Designing a nanobody against a Paenibacillaceae nucleotidyltransferase family protein

The target is a nucleotidyltransferase family protein from Paenibacillaceae.

Target sequence: MNSVERLIEVLSRISHAIGNPSVPWVVGGSGGLLLQGIQLPAPPRDLDLYVDEQEAAIVHRALAAYAVDEPAYSSTGMYRSLLSHYRIENMDVELVSGFEVSAGEELYRTEVRDVLWPLGLKPAPGVGDYRVVPLAHELVFNMLREREDRLKLIAAAIAAEPKAALPAFEMLIARNRFSASFVSRLQSVLSCKDGES

Starting nanobody, numbered sequentially along the chain: QVQLVETGGGLVQPGGSLKLSCAASGSIDIIGLAGWYRQAPGKQRELVATMLSDGTTFSEDSVKGRFTISRDNAKNTVYLQMNSLKPEDTAVYYCNALILVRVLRFYWGQGTQVTVSS

Predicted starting complex, target first:
Amino acid sequence: MNSVERLIEVLSRISHAIGNPSVPWVVGGSGGLLLQGIQLPAPPRDLDLYVDEQEAAIVHRALAAYAVDEPAYSSTGMYRSLLSHYRIENMDVELVSGFEVSAGEELYRTEVRDVLWPLGLKPAPGVGDYRVVPLAHELVFNMLREREDRLKLIAAAIAAEPKAALPAFEMLIARNRFSASFVSRLQSVLSCKDGES
Amino acid sequence: QVQLVETGGGLVQPGGSLKLSCAASGSIDIIGLAGWYRQAPGKQRELVATMLSDGTTFSEDSVKGRFTISRDNAKNTVYLQMNSLKPEDTAVYYCNALILVRVLRFYWGQGTQVTVSS
């Protein structure tokens, strides 16, 4: 059983435990990138889930049998969220609720119900009720935290299917009102390779 | 090669109106997010209004109700209708758009001056 199959197995268990397809939750981070076929230097050691703060209690109650703590606010450097942790099938799972990222004059407030879930990648039918965050989210997030290594991998994946990435890019930029400076930096990141036929 | 060209700026009295146009030229597959920014002397370029490809719009509080963004996809043109102009609206106005040709890229126009003086 490979890393992707193990992630899918854990996600299926989470989806069953939640049991409500109208509760929007998404998979991000290294696990989300791997599920989208992006080759990482090392396999993901944990699984990052995102919800809006208002869904945190419902999801926590659904996962109570696996919980290792209670939801608690965390404000660390550039990040603010309500965090809780779980151990499922020997995998560490982090629930990040109401995630906000502050960097310079930029404030990125994630909107799972209204943005990331509707624009997220669906799993195969019958696999689960989750979505995988759009690559546009991962690019913006990694620009904000200055992860140059991740930007190259994500930009390459976007360049392979740029039309598919467009709806999420426009929504994230408009909803978060990113500065002219950030938009110019995004242009640089997206322009890493010219001349693809 | 894609170029954005703004027109329609000028000198206008307080309370007056102007309509800015931003025409995109070149071989374009899709124009996505488009918007207007402005930069007053000595200040940072700031967002005024944006429009997504589905027609959804967002406007800054300082211009809400006075400025309306629109687009004509047949002409590859984005507009900014500016009404009830105030001296503090004086700035160079820039068009910006996320455009797909072969790759996704943001483009900036060269800007058009709007001057509101009493």

All structures and binding outcomes here are computed predictions, with no experiment behind them.

Problem: What does L100Q do in the nanobody's CDR3?

Solution: Predicted affinity decreases sharply. L100 packs against target P162 and K163, whereas glutamine keeps only P162. Binder I30 also loses its contacts with target K163 and L166. Leucine probably suits the proline ring and the hydrocarbon stem of the lysine better than a polar amide does. The starting sequence remains the working design.

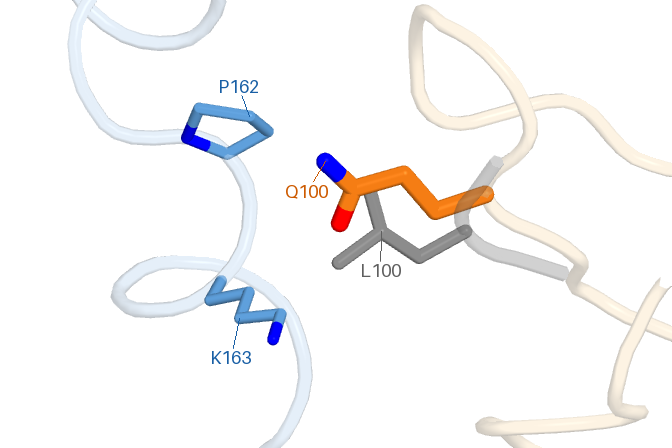
L100Q beside target P162 and K163, with the old side chain gray, the new one orange and target residues blue. In every panel, a dashed line is a polar contact in that particular model; the description keeps to bonds found in a majority of the models.

Problem: How does L104W, further along CDR3, fare?

Solution: It is a poorer predicted binder. L104 rests on target L166 and F169. Tryptophan keeps L166, reaches P162 and hydrogen bonds to its backbone, but gives up F169. Binder D29 gains a salt bridge to target K163, while binder I30 and L98 both lose L166. The bulky ring seems to disturb hydrophobic packing that the new polar contacts cannot replace, so L104 stays.

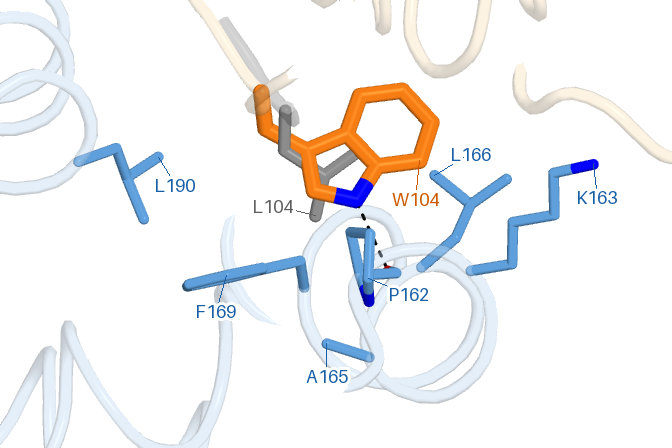
L104W with target P162, K163, A165, L166, F169 and L190.

Problem: What happens with L100R?

Solution: The variant is predicted to bind far more weakly. Where leucine lies against target P162 and K163, arginine yields no reliable bound model. Repulsion from K163 may contribute, but neutral glutamine also fares badly, so losing a hydrophobic side chain is the likelier shared cause. L100 is kept.

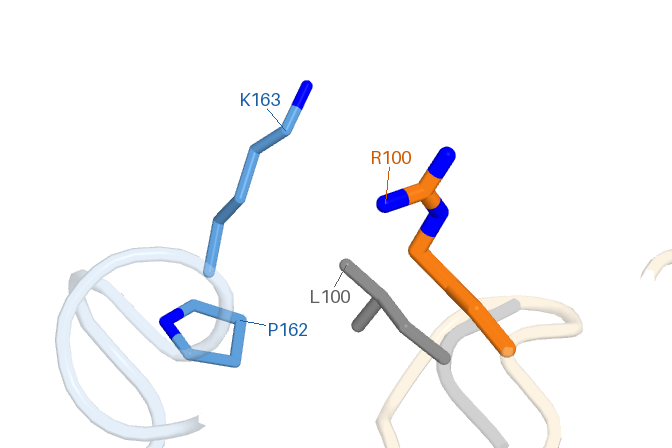
L100R laid onto the earlier design's pose, near target P162 and K163.

Problem: Does V103L in CDR3 change the prediction?

Solution: Yes, predicted affinity increases. Valine has no consistent contact with the target, while leucine, one carbon longer, packs against target A159. The extra reach plausibly covers a little more nonpolar surface. V103L enters the working design.

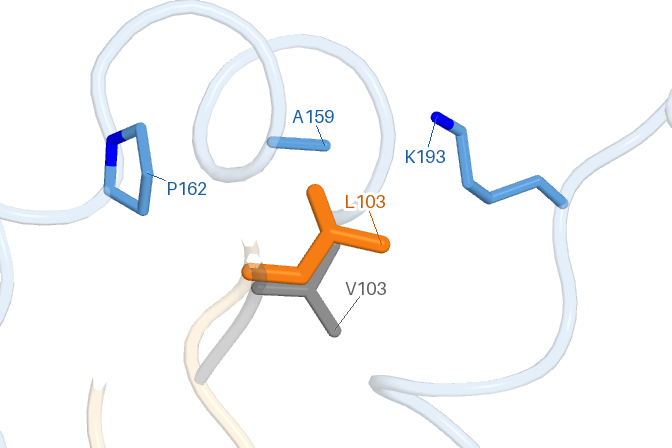
V103L with target A159, P162 and K193.

Problem: What is the effect of F106P in CDR3?

Solution: It comes out far behind in the prediction. F106 covers target I173, V183, L186, Q187 and L190, and its backbone hydrogen bonds to Q187. With proline, the complex cannot be modelled with confidence. Proline offers less side chain, lacks a backbone NH and restricts the loop's shape, any of which could matter. The mutation is dropped.

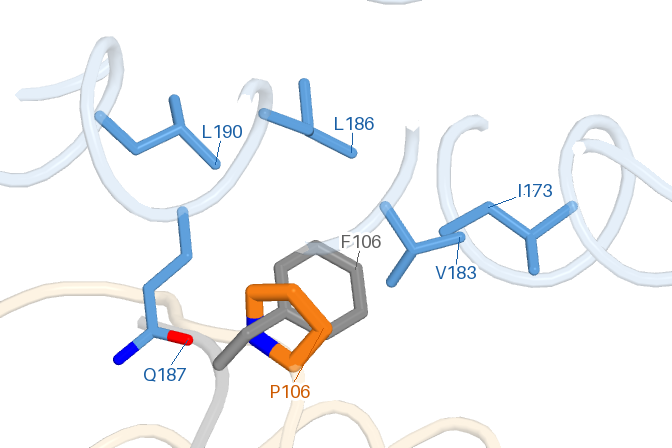
F106P with target I173, V183, L186, Q187 and L190.

Problem: What does D29G do in CDR1?

Solution: Predicted binding is about the same. Neither aspartate nor glycine holds a steady contact with the target, which fits a position whose charge matters little here. The working design keeps D29.

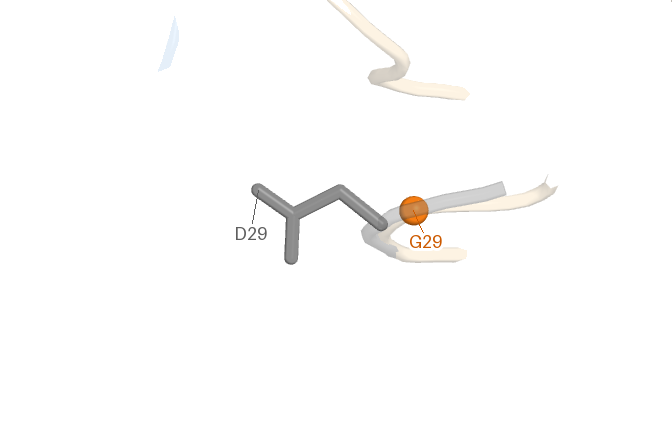
D29G, with no target residue close enough to draw.

Problem: How does F106Y compare with the working design?

Solution: It is predicted to bind more weakly. Tyrosine retains target I173, V183, L186 and Q187, along with the backbone hydrogen bond, but loses L190. Its hydroxyl adds length and polarity, probably an awkward fit on this mostly hydrophobic patch. The mutation is not carried forward.

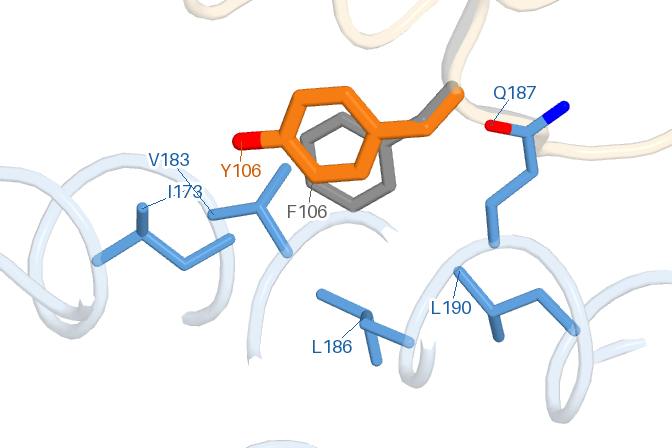
F106Y with target I173, V183, L186, Q187 and L190.

Problem: What about the same substitution in CDR2, F58Y?

Solution: This is a better predicted binder. F58 touches target A174 in the starting model but has no steady contact in the working design. Tyrosine packs against A174. No hydrogen bond appears for its hydroxyl, so the benefit may come from a better seated ring. F58Y joins V103L in the working design.

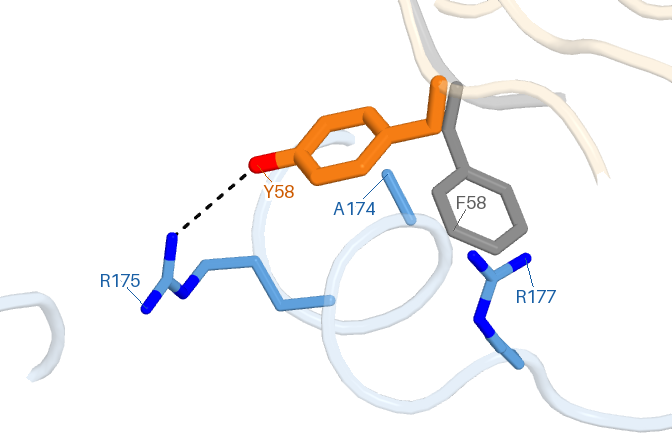
F58Y with target A174, R175 and R177.

Problem: Does R105H in CDR3 make a difference?

Solution: The prediction is essentially unchanged. Arginine and histidine both lie against target S191. The salt bridge from R105 to target D194 in the starting model is already absent, which may be why the positive charge is dispensable. R105 stays.

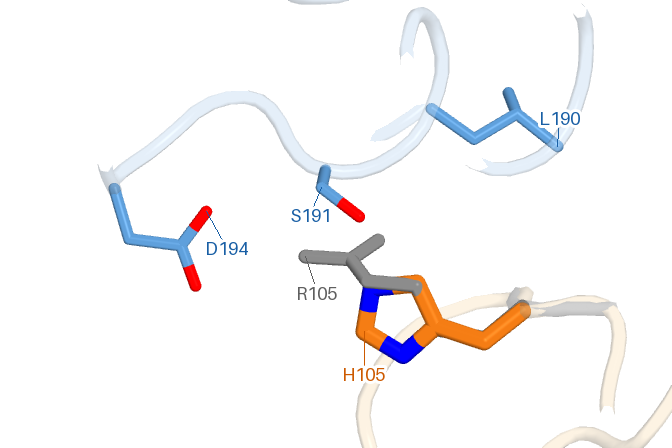
R105H with target L190, S191 and D194.

Problem: What follows from L33F in CDR1?

Solution: Predicted affinity falls steeply. Both residues pack against target E170 and I173 and make a backbone hydrogen bond to E170, so the contacts do not explain the loss. The larger, rigid ring may be hard to accommodate. The working design retains L33.

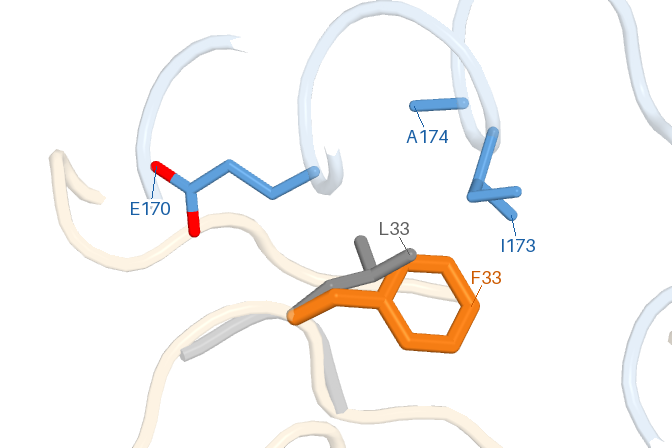
L33F with target E170, I173 and A174.

Problem: How does L103N fare in CDR3?

Solution: It comes out about level in the prediction. Leucine packs against target A159, while asparagine only grazes A159 and P162, and binder R105 picks up a contact with target Q187. Position 103 therefore seems not to require a hydrophobic residue. Leucine and asparagine share a similar branched shape, which may matter more. L103 remains.

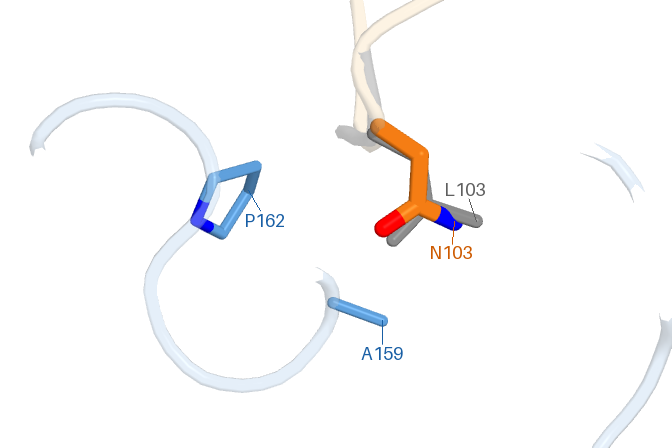
L103N with target A159 and P162.

Problem: What do the paired mutations I30T/L103V do?

Solution: The pair is a poorer predicted binder. In CDR1, I30 touches target K163 and L166, but the smaller, more polar threonine holds only L166. In CDR3, valine gives up target A159. Valine already ranks below leucine at 103 in an earlier step, so the loss cannot be pinned on I30T. Neither mutation is kept.

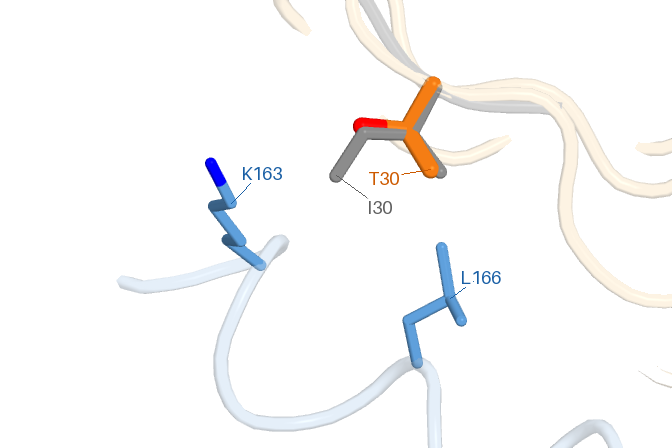
The I30T half of the pair, with target K163 and L166.

Problem: And I31L/F106L, in CDR1 and CDR3?

Solution: This variant is predicted to bind more tightly. Position 31 has no steady target contact with either residue. L106 keeps target V183, L186 and Q187 and shows a backbone hydrogen bond to Q187, but no longer reaches I173 or L190. This step alone cannot divide the credit between the mutations. Both enter the working design.

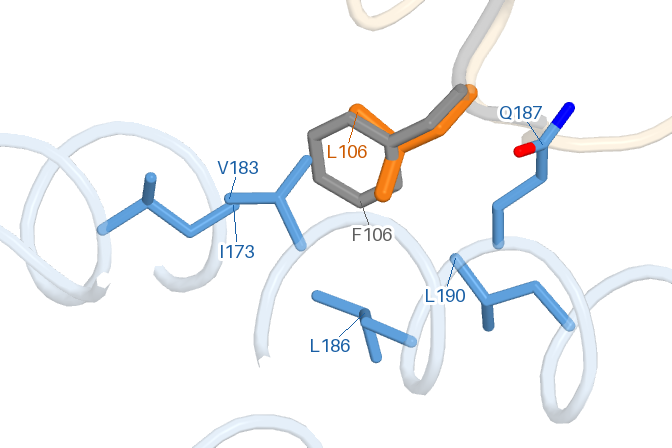
The F106L half of the pair, with target I173, V183, L186, Q187 and L190.

Problem: What is the result of L98N in CDR3?

Solution: It is a much poorer predicted binder. L98 only brushes target L166, F169 and E170, yet asparagine leaves no dependable bound model. Such light contacts do not account for the drop. Leucine may support the loop or shield the neighbouring hydrophobic surface, and it stays.

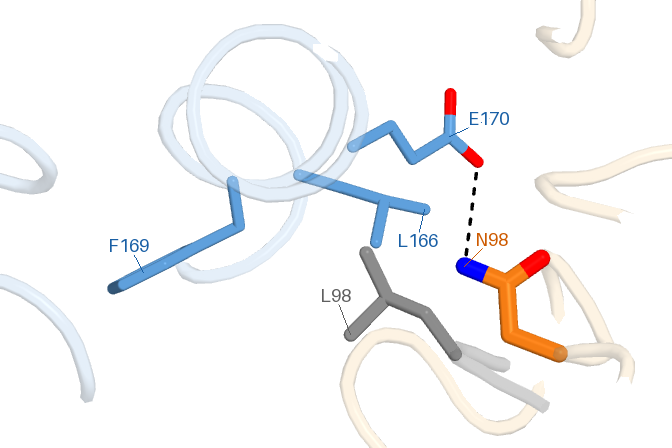
L98N with target L166, F169 and E170.

Problem: What happens with L106F, now that position 31 is leucine?

Solution: Predicted affinity decreases. Phenylalanine adds target I173 and L190 to the contacts leucine makes, and binder R105 gains a hydrogen bond to target S191. Because L31 is unchanged, this step isolates a preference for leucine at 106, despite its fewer contacts. A smaller, more flexible side chain may sit more comfortably, which would also fit the tyrosine result. L106 is retained.

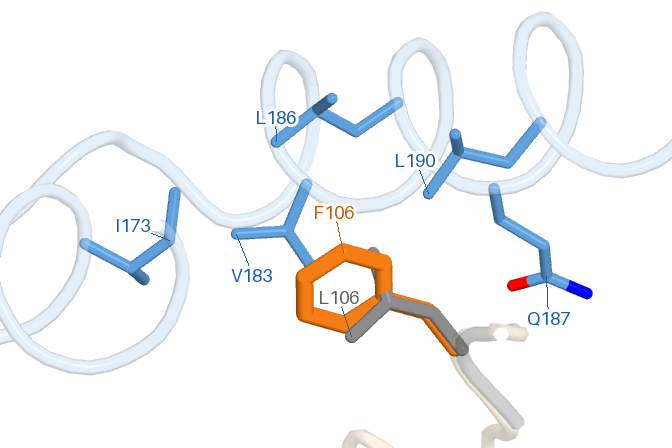
L106F with target I173, V183, L186, Q187 and L190.

Problem: How does R102I in CDR3 affect the design?

Solution: It falls far behind in the prediction. Arginine and isoleucine each make only glancing contact with target P162, and binder L98 even gains packing against target L166. The contacts leave the loss unexplained, though a hydrophobic residue may be ill suited to what is probably an exposed spot. R102 is kept.

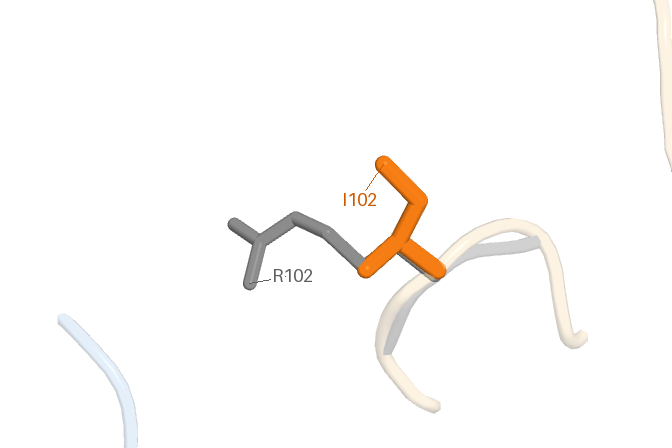
R102I, with no target residue near enough to draw.

Problem: What does R102W do at the same position?

Solution: It is predicted to bind more weakly, though the loss is smaller than with isoleucine. Like arginine, tryptophan hardly meets target P162. Both replacements remove a charge and add hydrophobic surface, so arginine may help indirectly, through the loop's shape or solvation. The working design is unchanged.

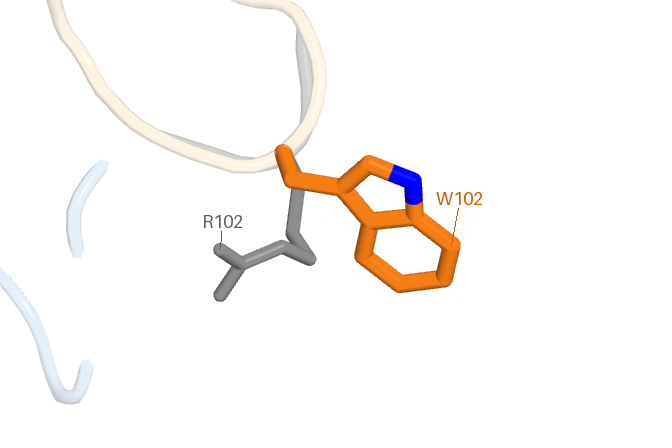
R102W, with no target residue within drawing range.

The best design overall carries I31L/F58Y/V103L/F106L. It is a far better predicted binder than the starting nanobody, and its interface is modelled with confidence.

Final sequence: QVQLVETGGGLVQPGGSLKLSCAASGSIDILGLAGWYRQAPGKQRELVATMLSDGTTYSEDSVKGRFTISRDNAKNTVYLQMNSLKPEDTAVYYCNALILVRLLRLYWGQGTQVTVSS

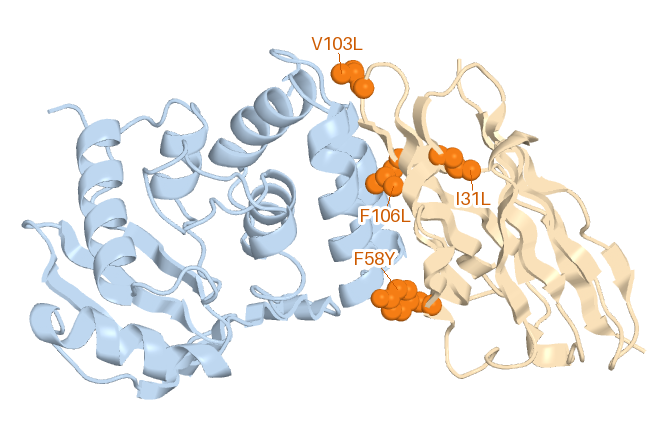
The final complex, with the target pale blue, the binder pale orange and side chains that differ from the start as orange spheres.

The predictions favor medium-sized aliphatic side chains against this largely helical site. Binder L100 covers target P162 and K163, I30 covers K163 and L166, and L104 lies on A165, L166 and F169. L33 meets target E170 and I173, while L106 sits on V183, L186 and Q187 with a backbone hydrogen bond to Q187. Leucine or asparagine serves at binder position 103, near target A159, and tyrosine is preferred over phenylalanine at 58, against target A174.

Other modelled contacts persist from start to finish but are never tested by mutation. Binder S53 hydrogen bonds to target E170, with L52 packed alongside. In the framework, E60 forms a salt bridge with target R177 and L47 packs against it, while Y37, R45 and W108 gather on target A180, with W108 also hydrogen bonding to target S184.

The predictions argue against aromatic rings at binder positions 33, 104 and 106, proline at 106, polar replacements at 98 and 100, and hydrophobic replacements at 102. Positions 29 and 105 tolerate the changes tried. Above all, they favor fit over extra contacts, and keeping L98 and R102 even though both scarcely touch the target.